# Mutational analysis of a nanobody designed against a molybdopterin synthase sulfur carrier subunit

A binder for this site must cover hydrophobic side chains on β-strands while accommodating the polar loop and charged groups beside them. The target is the molybdopterin synthase sulfur carrier subunit from an Alphaproteobacteria bacterium, and the binder is a 113-residue nanobody. All structures and binding effects are computed rather than measured.

Target sequence: MPDITIHIQFYGAFRKFGASQSITLASGSNVTQVKQALSETLGALVHDSVLANDNAVLPNSYVFEEDAILCILPPVCGG

Starting design: QVQLVESGGGLVQPGRSLRLSCAASGYTLRNYMTAWYRQAPGKQRELVASIFVFGFIDYADSVKGRFTISRDNGKNTVYLQMNSLKPEDTAVYYCNVELGKYWGQGTQVTVSS

Folding the sequences together gives this model.
């Protein structure tokens, strides 16, 4: 399986960690696996976070087959 | 082709207000997130405000309580209401869609006495 790059832009409370981060995962990885990789640098806040693209919130089962640019949003009270 | 046109910038005194507009063509703003960025001379471009389809709105700490992002879907336009302007708000303001892919030409905001 080829590797893919997921570029994650940080919003809300995540801005204290910087502007963005890129991770490399196998093609076919889902949102849960992306969050697991992110938690190594962003910590426990990731577990209640939401990943979104520019259009919609992505469910945990969403699968990435190509490079993507995403947003990570803080839990529930992200405003 | 996607086109974003910012407008509403100008020279104003500290404490005054401006309203920026980002009008889009070839791209439907109501279905996608839009962000405002700004870049002051000699500084990196910074995220100022973002508005998501599902209602999440985010602001940089330096503008919270003073700036308001909004969207008029009928006009396919996103706005940035900037109140209580300060000299440190001086910058070129850019509208951005598709998470950094498409940018407008920018509109200059200068806050000076």
């Amino acid at each position: 399986m080829p590797d893919i790059t997921i570029h994650i832009q940080f919003y809300g409370a995540f801005r204290k960690f910087g502007a963005s981060q890129s991770i490399t995962l196998a093609s076919g990885s889902n949102v849960t696996q992306v969050k697991q990789a992110l938690s190594e640098t962003l910590g426990a806040l990731v577990h209640d976070s939401v990943l979104a693209n520019d259009n919609a919130v992505l469910p945990n089962s969403y699968v990435f087959e190509e490079d993507a640019i995403l947003c990570i949003l803080p839990p529930v009270c992200g405003g | 082709q996607v086109q974003l046109v910012e407008s509403g910038g100008g020279l104003v005194q500290p404490g005054r207000s401006l309203r920026l507009s980002c009008a889009a063509s070839g791209y439907t703003l109501r279905n996608y997130m839009t962000a405002w960025y700004r870049q002051a001379p000699g500084k990196q471009r910074e995220l100022v405000a973002s508005i998501f389809v599902f209602g999440f709105i985010d602001y940089a700490d330096s503008v919270k309580g003073r700036f308001t992002i909004s969207r008029d879907n009928g006009k396919n336009t996103v706005y940035l209401q900037m109140n209580s302007l300060k000299p440190e708000d001086t910058a070129v303001y850019y509208c951005n869609v598709e998470l950094g892919k498409y940018w407008g030409q920018g509109t200059q905001v200068t806050v000076s006495s």

Numbering is sequential along each chain and follows no antibody scheme. On the target, Tyr11, Ala52, Ile69, Cys71 and Leu73 form the strand surface, Asn53, Asp54 and Asn55 lie in a loop, and Arg15 sits in a helix. The nanobody meets them with its three binding loops, CDR1 to CDR3, and part of its framework. All mutations are in the binder, and each trial is compared with the parent sequence, the best design up to that point.

Trial 1. N31I/M33F/F56G alters two loops. In CDR1, Asn31 hydrogen-bonds through its backbone to target Asn55, while Met33 contacts target Tyr11 and Asp54. In CDR2, Phe56 rests against target Leu73 and Pro74. The variant is predicted to bind far more loosely and is discarded. No reliable bound structure emerges, so the loss cannot be traced to any one mutation.

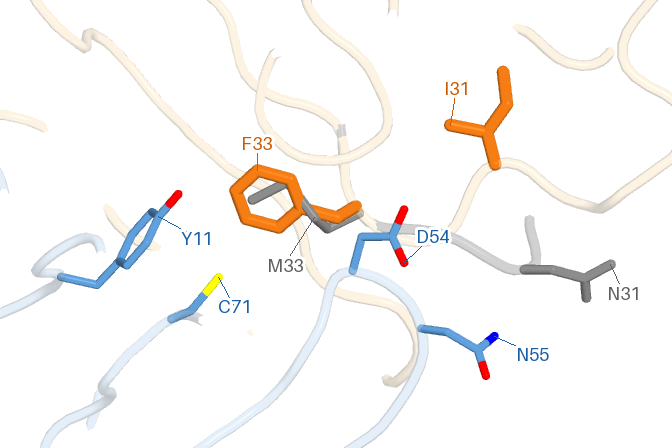
M33F and N31I are laid onto the earlier design's pose near target Tyr11, Asp54, Asn55 and Cys71, with old side chains gray, new ones orange and target residues blue. The close-ups each come from a single predicted structure, whose polar contacts are dashed; the text counts only contacts that most of the models share.

Trial 2. E98R reverses the charge of a CDR3 glutamate that lies close to target Asp54. As modeled, the mutation appears to enhance binding, and it enters the parent sequence. Arg98 forms a salt bridge with that aspartate, probably turning repulsion into attraction. Elsewhere, target Arg15 gains a hydrogen bond with the backbone of binder Tyr59 and a salt bridge with binder Asp61, although binder Lys64 now places a like charge nearby.

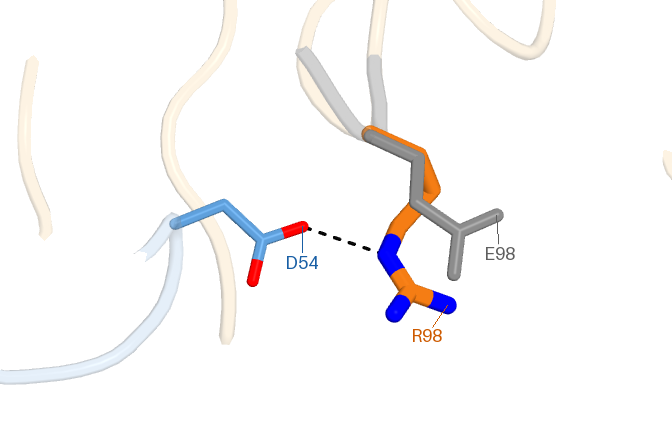
E98R is shown with target Asp54.

Trial 3. V53N replaces a CDR2 valine that only grazes target Asp54 and Asn55. After this mutation the predicted affinity is higher, and it is carried forward. Asn53 hydrogen-bonds to the backbone of target Asn55, while binder Phe56 loses a contact with target Val76. A small polar side chain probably suits this position because it can engage the loop backbone, which valine's hydrocarbon cannot do.

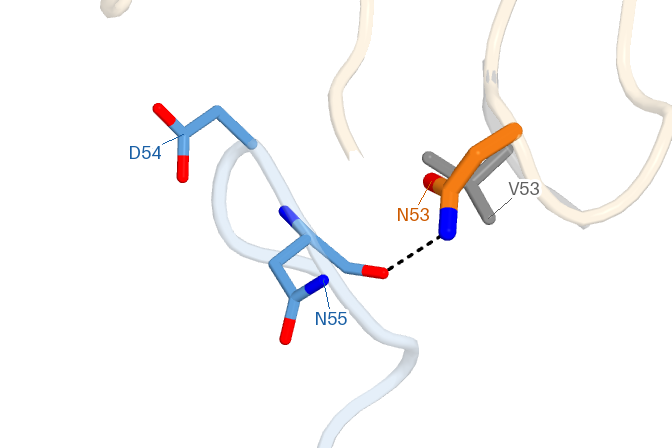
V53N is shown beside target Asp54 and Asn55.

Trial 4. F56Y adds a hydroxyl to the CDR2 ring lying against target Leu73 and Pro74. The prediction is of a probably neutral change, and Phe56 stays. Tyrosine touches the same two residues, suggesting that the ring does the work and the hydroxyl adds little.

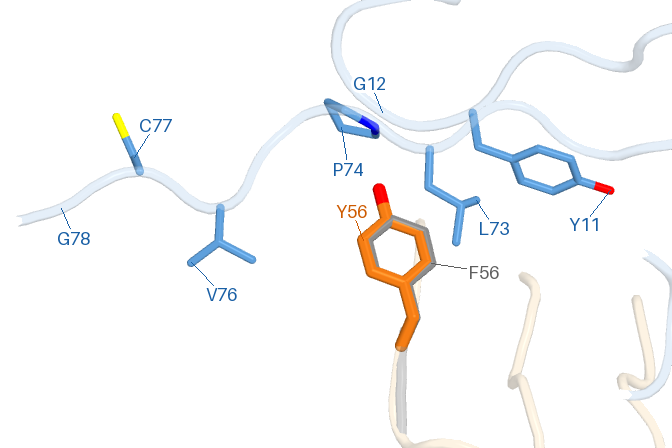
F56Y is shown with target residues including Leu73, Pro74 and Val76.

Trial 5. L99K puts a charge in place of a CDR3 leucine that contacts target Asp54, Ile69 and Cys71 and hydrogen-bonds through its backbone to target Gln9. What follows is a large predicted impairment, so Leu99 stays. Lys99 still meets target Asp54 and Ile69 and bonds to the latter's backbone, but the other two contacts disappear, as does the bond from binder Asn31 to target Asn55. The likely cost is placing an ammonium group against a largely hydrophobic patch, where it forms no salt bridge despite the nearby aspartate.

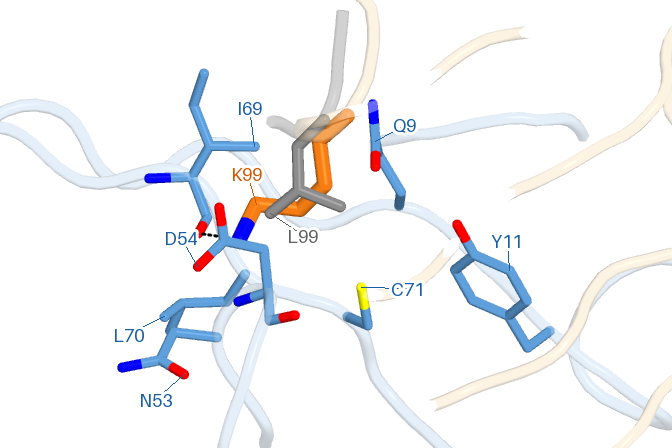
L99K is shown among target residues including Gln9, Asp54, Ile69 and Cys71.

Trial 6. R30E/N53V/R98E changes CDR1 Arg30, which has no persistent target contact, and reverts Asn53 and Arg98, the partners of target Asn55 and Asp54. Computed target engagement is greatly reduced, and the parent sequence stands. Glu30 stays clear of the target, Val53 gives up the hydrogen bond, and Glu98 again faces a like charge. The two reversions plausibly explain the loss, which a new hydrogen bond from binder Tyr27 to target Asp54 does not offset.

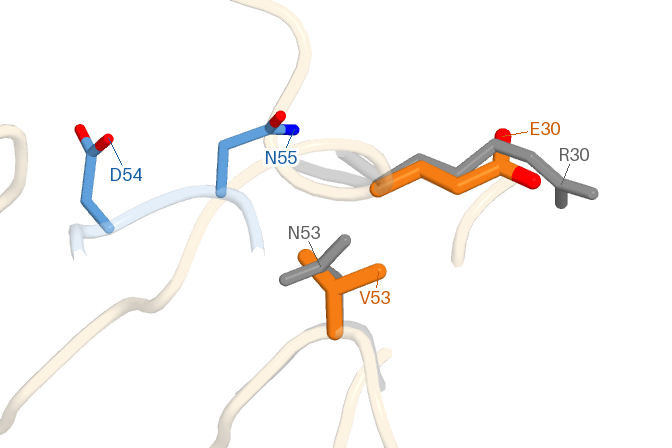
N53V and R30E are shown with target Asp54 and Asn55.

Trial 7. F54V/G55R/F56W rewrites three consecutive CDR2 residues. Phe54 spans target Ala52, Asn55, Ala56, Val57 and Leu73, Gly55 makes no lasting contact, and Phe56 covers target Leu73 and Pro74. This binder is expected to hold the target far more loosely and is dropped. It cannot be placed on the target with confidence. Losing the broad ring of binder Phe54 is one possible cause, but the added bulk at the other two positions may also matter.

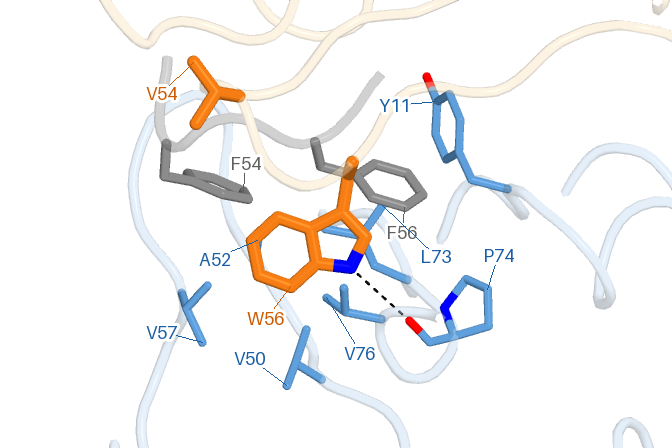
F56W and F54V are shown with target residues including Ala52, Val57, Leu73 and Pro74.

Trial 8. M33P/R98E/K101R changes Met33, whose backbone pairs with that of target Asp54, and Arg98, which bridges to the same aspartate, along with CDR3 Lys101, which has no regular partner. In the model the combination appears to impair binding severely, and it is not kept. The bound geometry is uncertain. Proline lacks a backbone NH and could disrupt the pairing, while Glu98 could restore repulsion, but the effects are not separated.

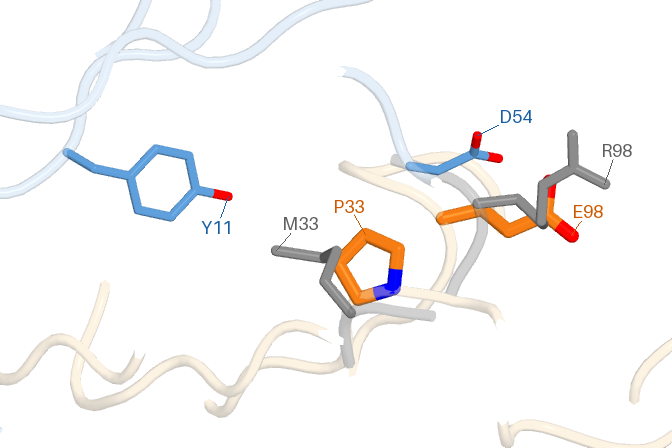
M33P and R98E are shown with target Tyr11 and Asp54.

Trial 9. M33L substitutes a branched side chain for the CDR1 methionine touching target Tyr11 and Asp54. Afterward the computed affinity is about the same, and the parent sequence is retained. Leu33 keeps both the packing and the backbone pairing with target Asp54 but no longer reaches the tyrosine. The salt bridge between binder Asp61 and target Arg15 also lapses, so neither lost contact seems essential.

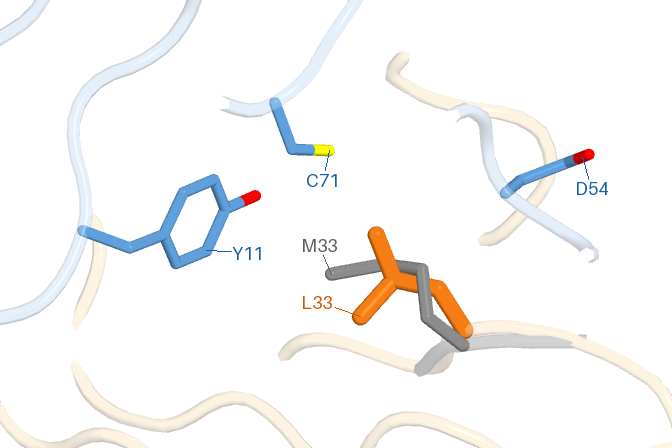
M33L is shown near target Tyr11, Asp54 and Cys71.

Trial 10. F54Y/R98T/L99Y changes the CDR2 ring over target Ala52, Val57 and Leu73, the arginine paired with target Asp54, and the leucine against target Ile69 and Cys71. The calculation marks this as a far worse binder, and it is set aside. No dependable pose is found. Two hydroxyls at hydrophobic contacts and the removal of a positive charge could each contribute.

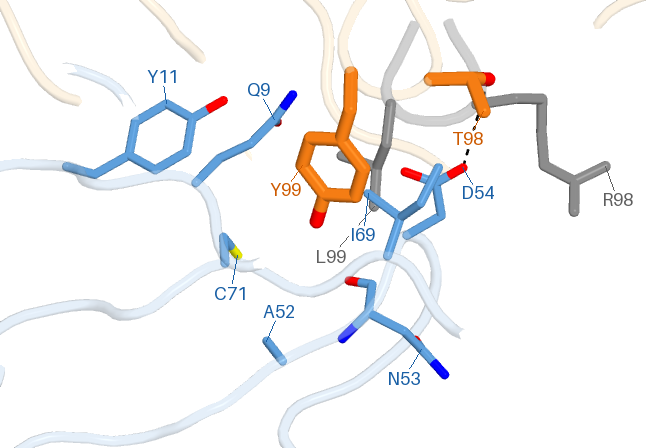
L99Y and R98T are shown with target residues including Gln9, Asp54, Ile69 and Cys71.

Trial 11. R98Y exchanges the CDR3 arginine that bridges to target Asp54 for a neutral aromatic residue. The predicted consequence is impaired binding, and Arg98 remains. Tyr98 lies against the aspartate, which also gains a hydrogen bond from binder Tyr27. These neutral contacts apparently do not make up for the lost charge attraction.

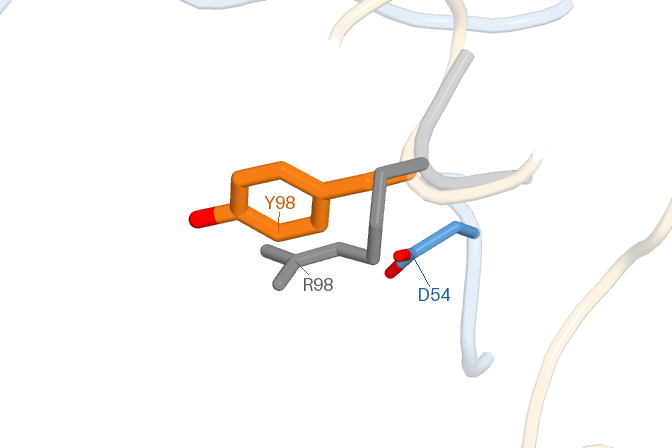
R98Y is shown beside target Asp54.

Trial 12. Y32F removes the hydroxyl from a CDR1 tyrosine resting on target Asp54 and Asn55. Modeled target engagement is comparable to that of the parent sequence, which is kept. Phe32 preserves both contacts, so the hydroxyl seems dispensable. Binder Asp61 again loses its salt bridge to target Arg15 without evident cost.

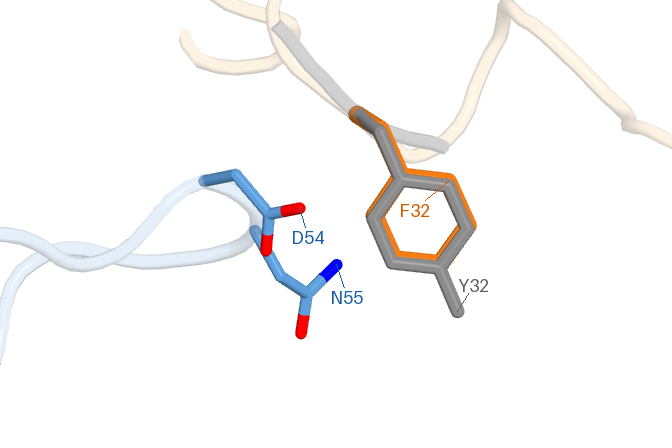
Y32F is shown with target Asp54 and Asn55.

Trial 13. M33E/N53S/R98G alters three residues facing the polar loop: Met33 contacts target Asp54 as well as Tyr11, Asn53 bonds to the backbone of target Asn55, and Arg98 pairs with target Asp54. The variant is predicted to bind more loosely and is not adopted. Glu33 retains the backbone pairing but loses the tyrosine, Ser53 preserves the hydrogen bond, and Gly98 scarcely reaches the aspartate. Adding an acid and removing a base near that negative charge is a likely explanation, although neither change is isolated.

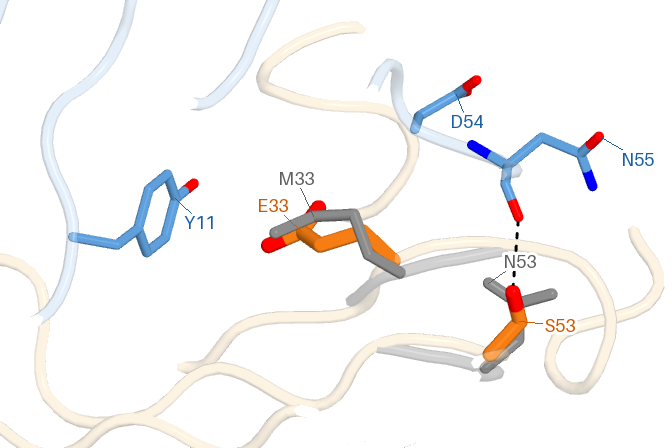
M33E and N53S are shown with target Tyr11, Asp54 and Asn55.

Trial 14. F56L/D58E/Y59S changes the end of CDR2. Phe56 covers target Leu73 and Pro74. Asp58 touches target Tyr11, bonds to the backbone of target Gly12 and forms a salt bridge with target Arg15, which the backbone of binder Tyr59 also engages. The result is expected to be a much poorer binder and is discarded. Leu56 reaches only target Leu73, Glu58 merely brushes target Gly12, Ser59 disengages, and binder Asp61 loses its salt bridge. Glutamate keeps the charge but not the interactions, suggesting that length matters at position 58, though the other mutations may share the cost.

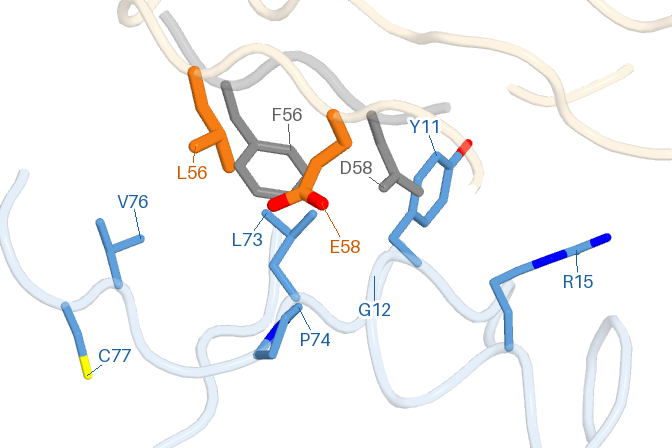
D58E and F56L are shown with target residues including Tyr11, Gly12, Arg15, Leu73 and Pro74.

Trial 15. Y32L/G55S/L99I replaces the CDR1 ring on target Asp54 and Asn55, the noncontacting CDR2 glycine, and the CDR3 leucine on target Asp54, Ile69 and Cys71. After these mutations the predicted affinity is far lower, and none is carried forward. The modeled complex is too uncertain for its contacts to explain why.

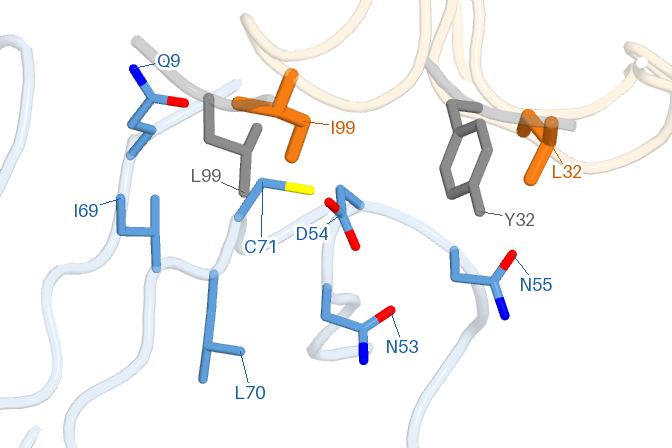
L99I and Y32L are shown with target residues including Asp54, Asn55, Ile69 and Cys71.

Trial 16. G55D adds an acidic side chain between the two phenylalanines at CDR2 positions 54 and 56, where glycine has no consistent target contact. The computation points to a worse binder, so Gly55 stays. Asp55 only skims Gly79, the target's last residue. Binder Asp61 loses its salt bridge, but that also happens in neutral trials, so the contacts explain little. The loop may need glycine's conformational freedom.

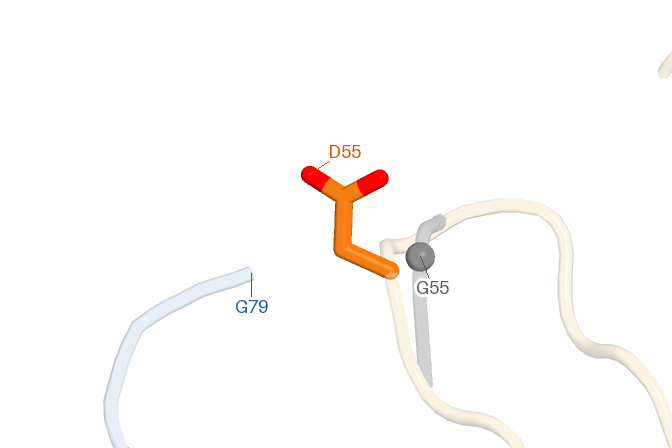
G55D is shown near target Gly79.

Trial 17. M33L/R98K/L99F changes three neighbors of target Asp54: Met33, which also touches target Tyr11, Arg98, which supplies the salt bridge, and Leu99, which also meets target Gln9, Ile69 and Cys71. What follows is a predicted enhancement, and all three mutations enter the parent sequence. Phe99 lacks leucine's backbone hydrogen bond but spreads across target Gln9, Asn53, Asp54, Ile69 and Cys71. Leu33 keeps the backbone pairing, Lys98 stays positive while making only marginal contact with the aspartate, and binder Leu47 leaves target Tyr11. Since M33L alone is about neutral, broader packing by Phe99 is a plausible source of the gain, but it is not tested apart from R98K.

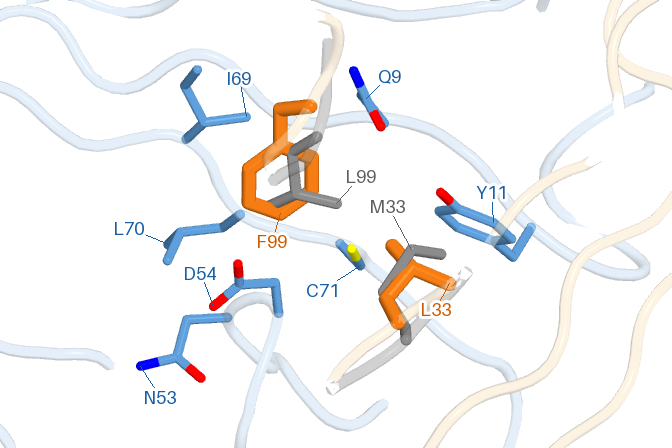
L99F and M33L are shown with target residues including Gln9, Asn53, Asp54, Ile69 and Cys71.

Trial 18. F99Y adds a hydroxyl to the CDR3 ring that covers target Gln9, Asn53, Asp54, Ile69 and Cys71. Predicted target engagement is reduced relative to the parent sequence, and Phe99 is retained. Tyr99 gains hydrogen bonds to the backbones of target Asp54 and Ile69 but loses contact with target Asn53. The new bonds may not repay the cost of stripping water from the hydroxyl and adjusting the ring's fit.

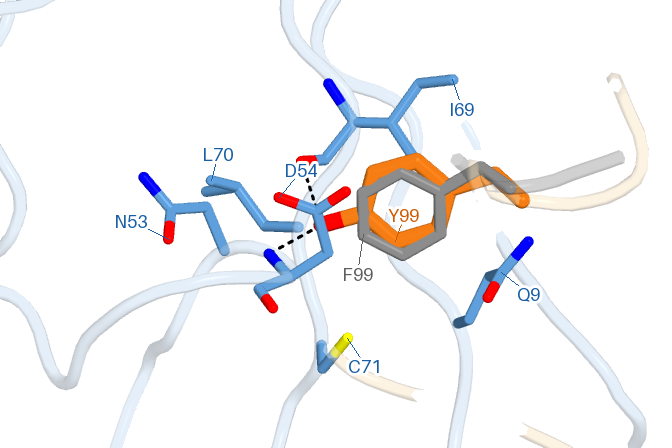
F99Y is shown among target residues including Gln9, Asn53, Asp54, Ile69 and Cys71.

The best design overall comes from trial 17 and differs from the start by M33L/V53N/E98K/L99F. It is predicted to bind far better than the starting design, and its interface is modeled with confidence.

Final design: QVQLVESGGGLVQPGRSLRLSCAASGYTLRNYLTAWYRQAPGKQRELVASIFNFGFIDYADSVKGRFTISRDNGKNTVYLQMNSLKPEDTAVYYCNVKFGKYWGQGTQVTVSS

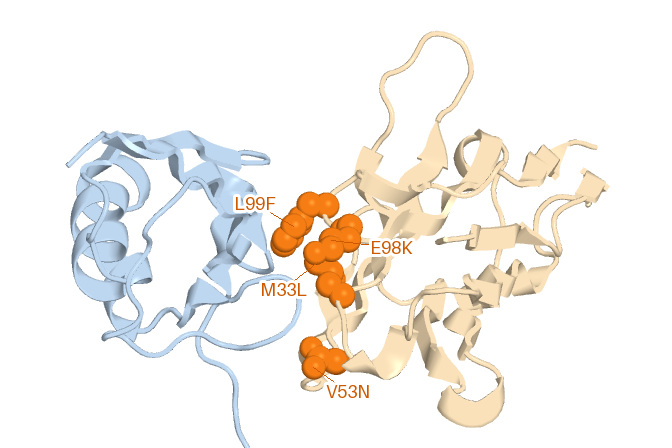
The whole final complex is shown with the target pale blue, the binder pale orange and the side chains that differ from the start as orange spheres.

The predictions favor a binder that covers the target's strand surface with aromatic rings. Binder Phe52 lies on target Tyr11, Cys71 and Leu73, binder Phe54 on target Ala52, Ala56, Val57 and Leu73, and binder Phe56 on target Leu73, Pro74 and Val76. Tyrosine serves about equally at position 56, whereas the case for the other two rings rests mainly on their contacts. Position 99, over target Ile69 and Cys71, favors a nonpolar side chain, with phenylalanine in the best design.

Along the target's polar loop, the predictions favor backbone hydrogen bonds from binder positions 31 and 33, a ring at 32, methionine or leucine at 33, and a small hydrogen-bonding residue such as asparagine at 53. Position 98 favors a positive charge near target Asp54, although the best design does without a direct salt bridge. At target Gly12 and Arg15, binder Asp58 appears worth preserving, while the salt bridge from binder Asp61 seems optional. The changes to avoid are an acid or tyrosine at 98, lysine or tyrosine at 99, and aspartate in place of binder Gly55.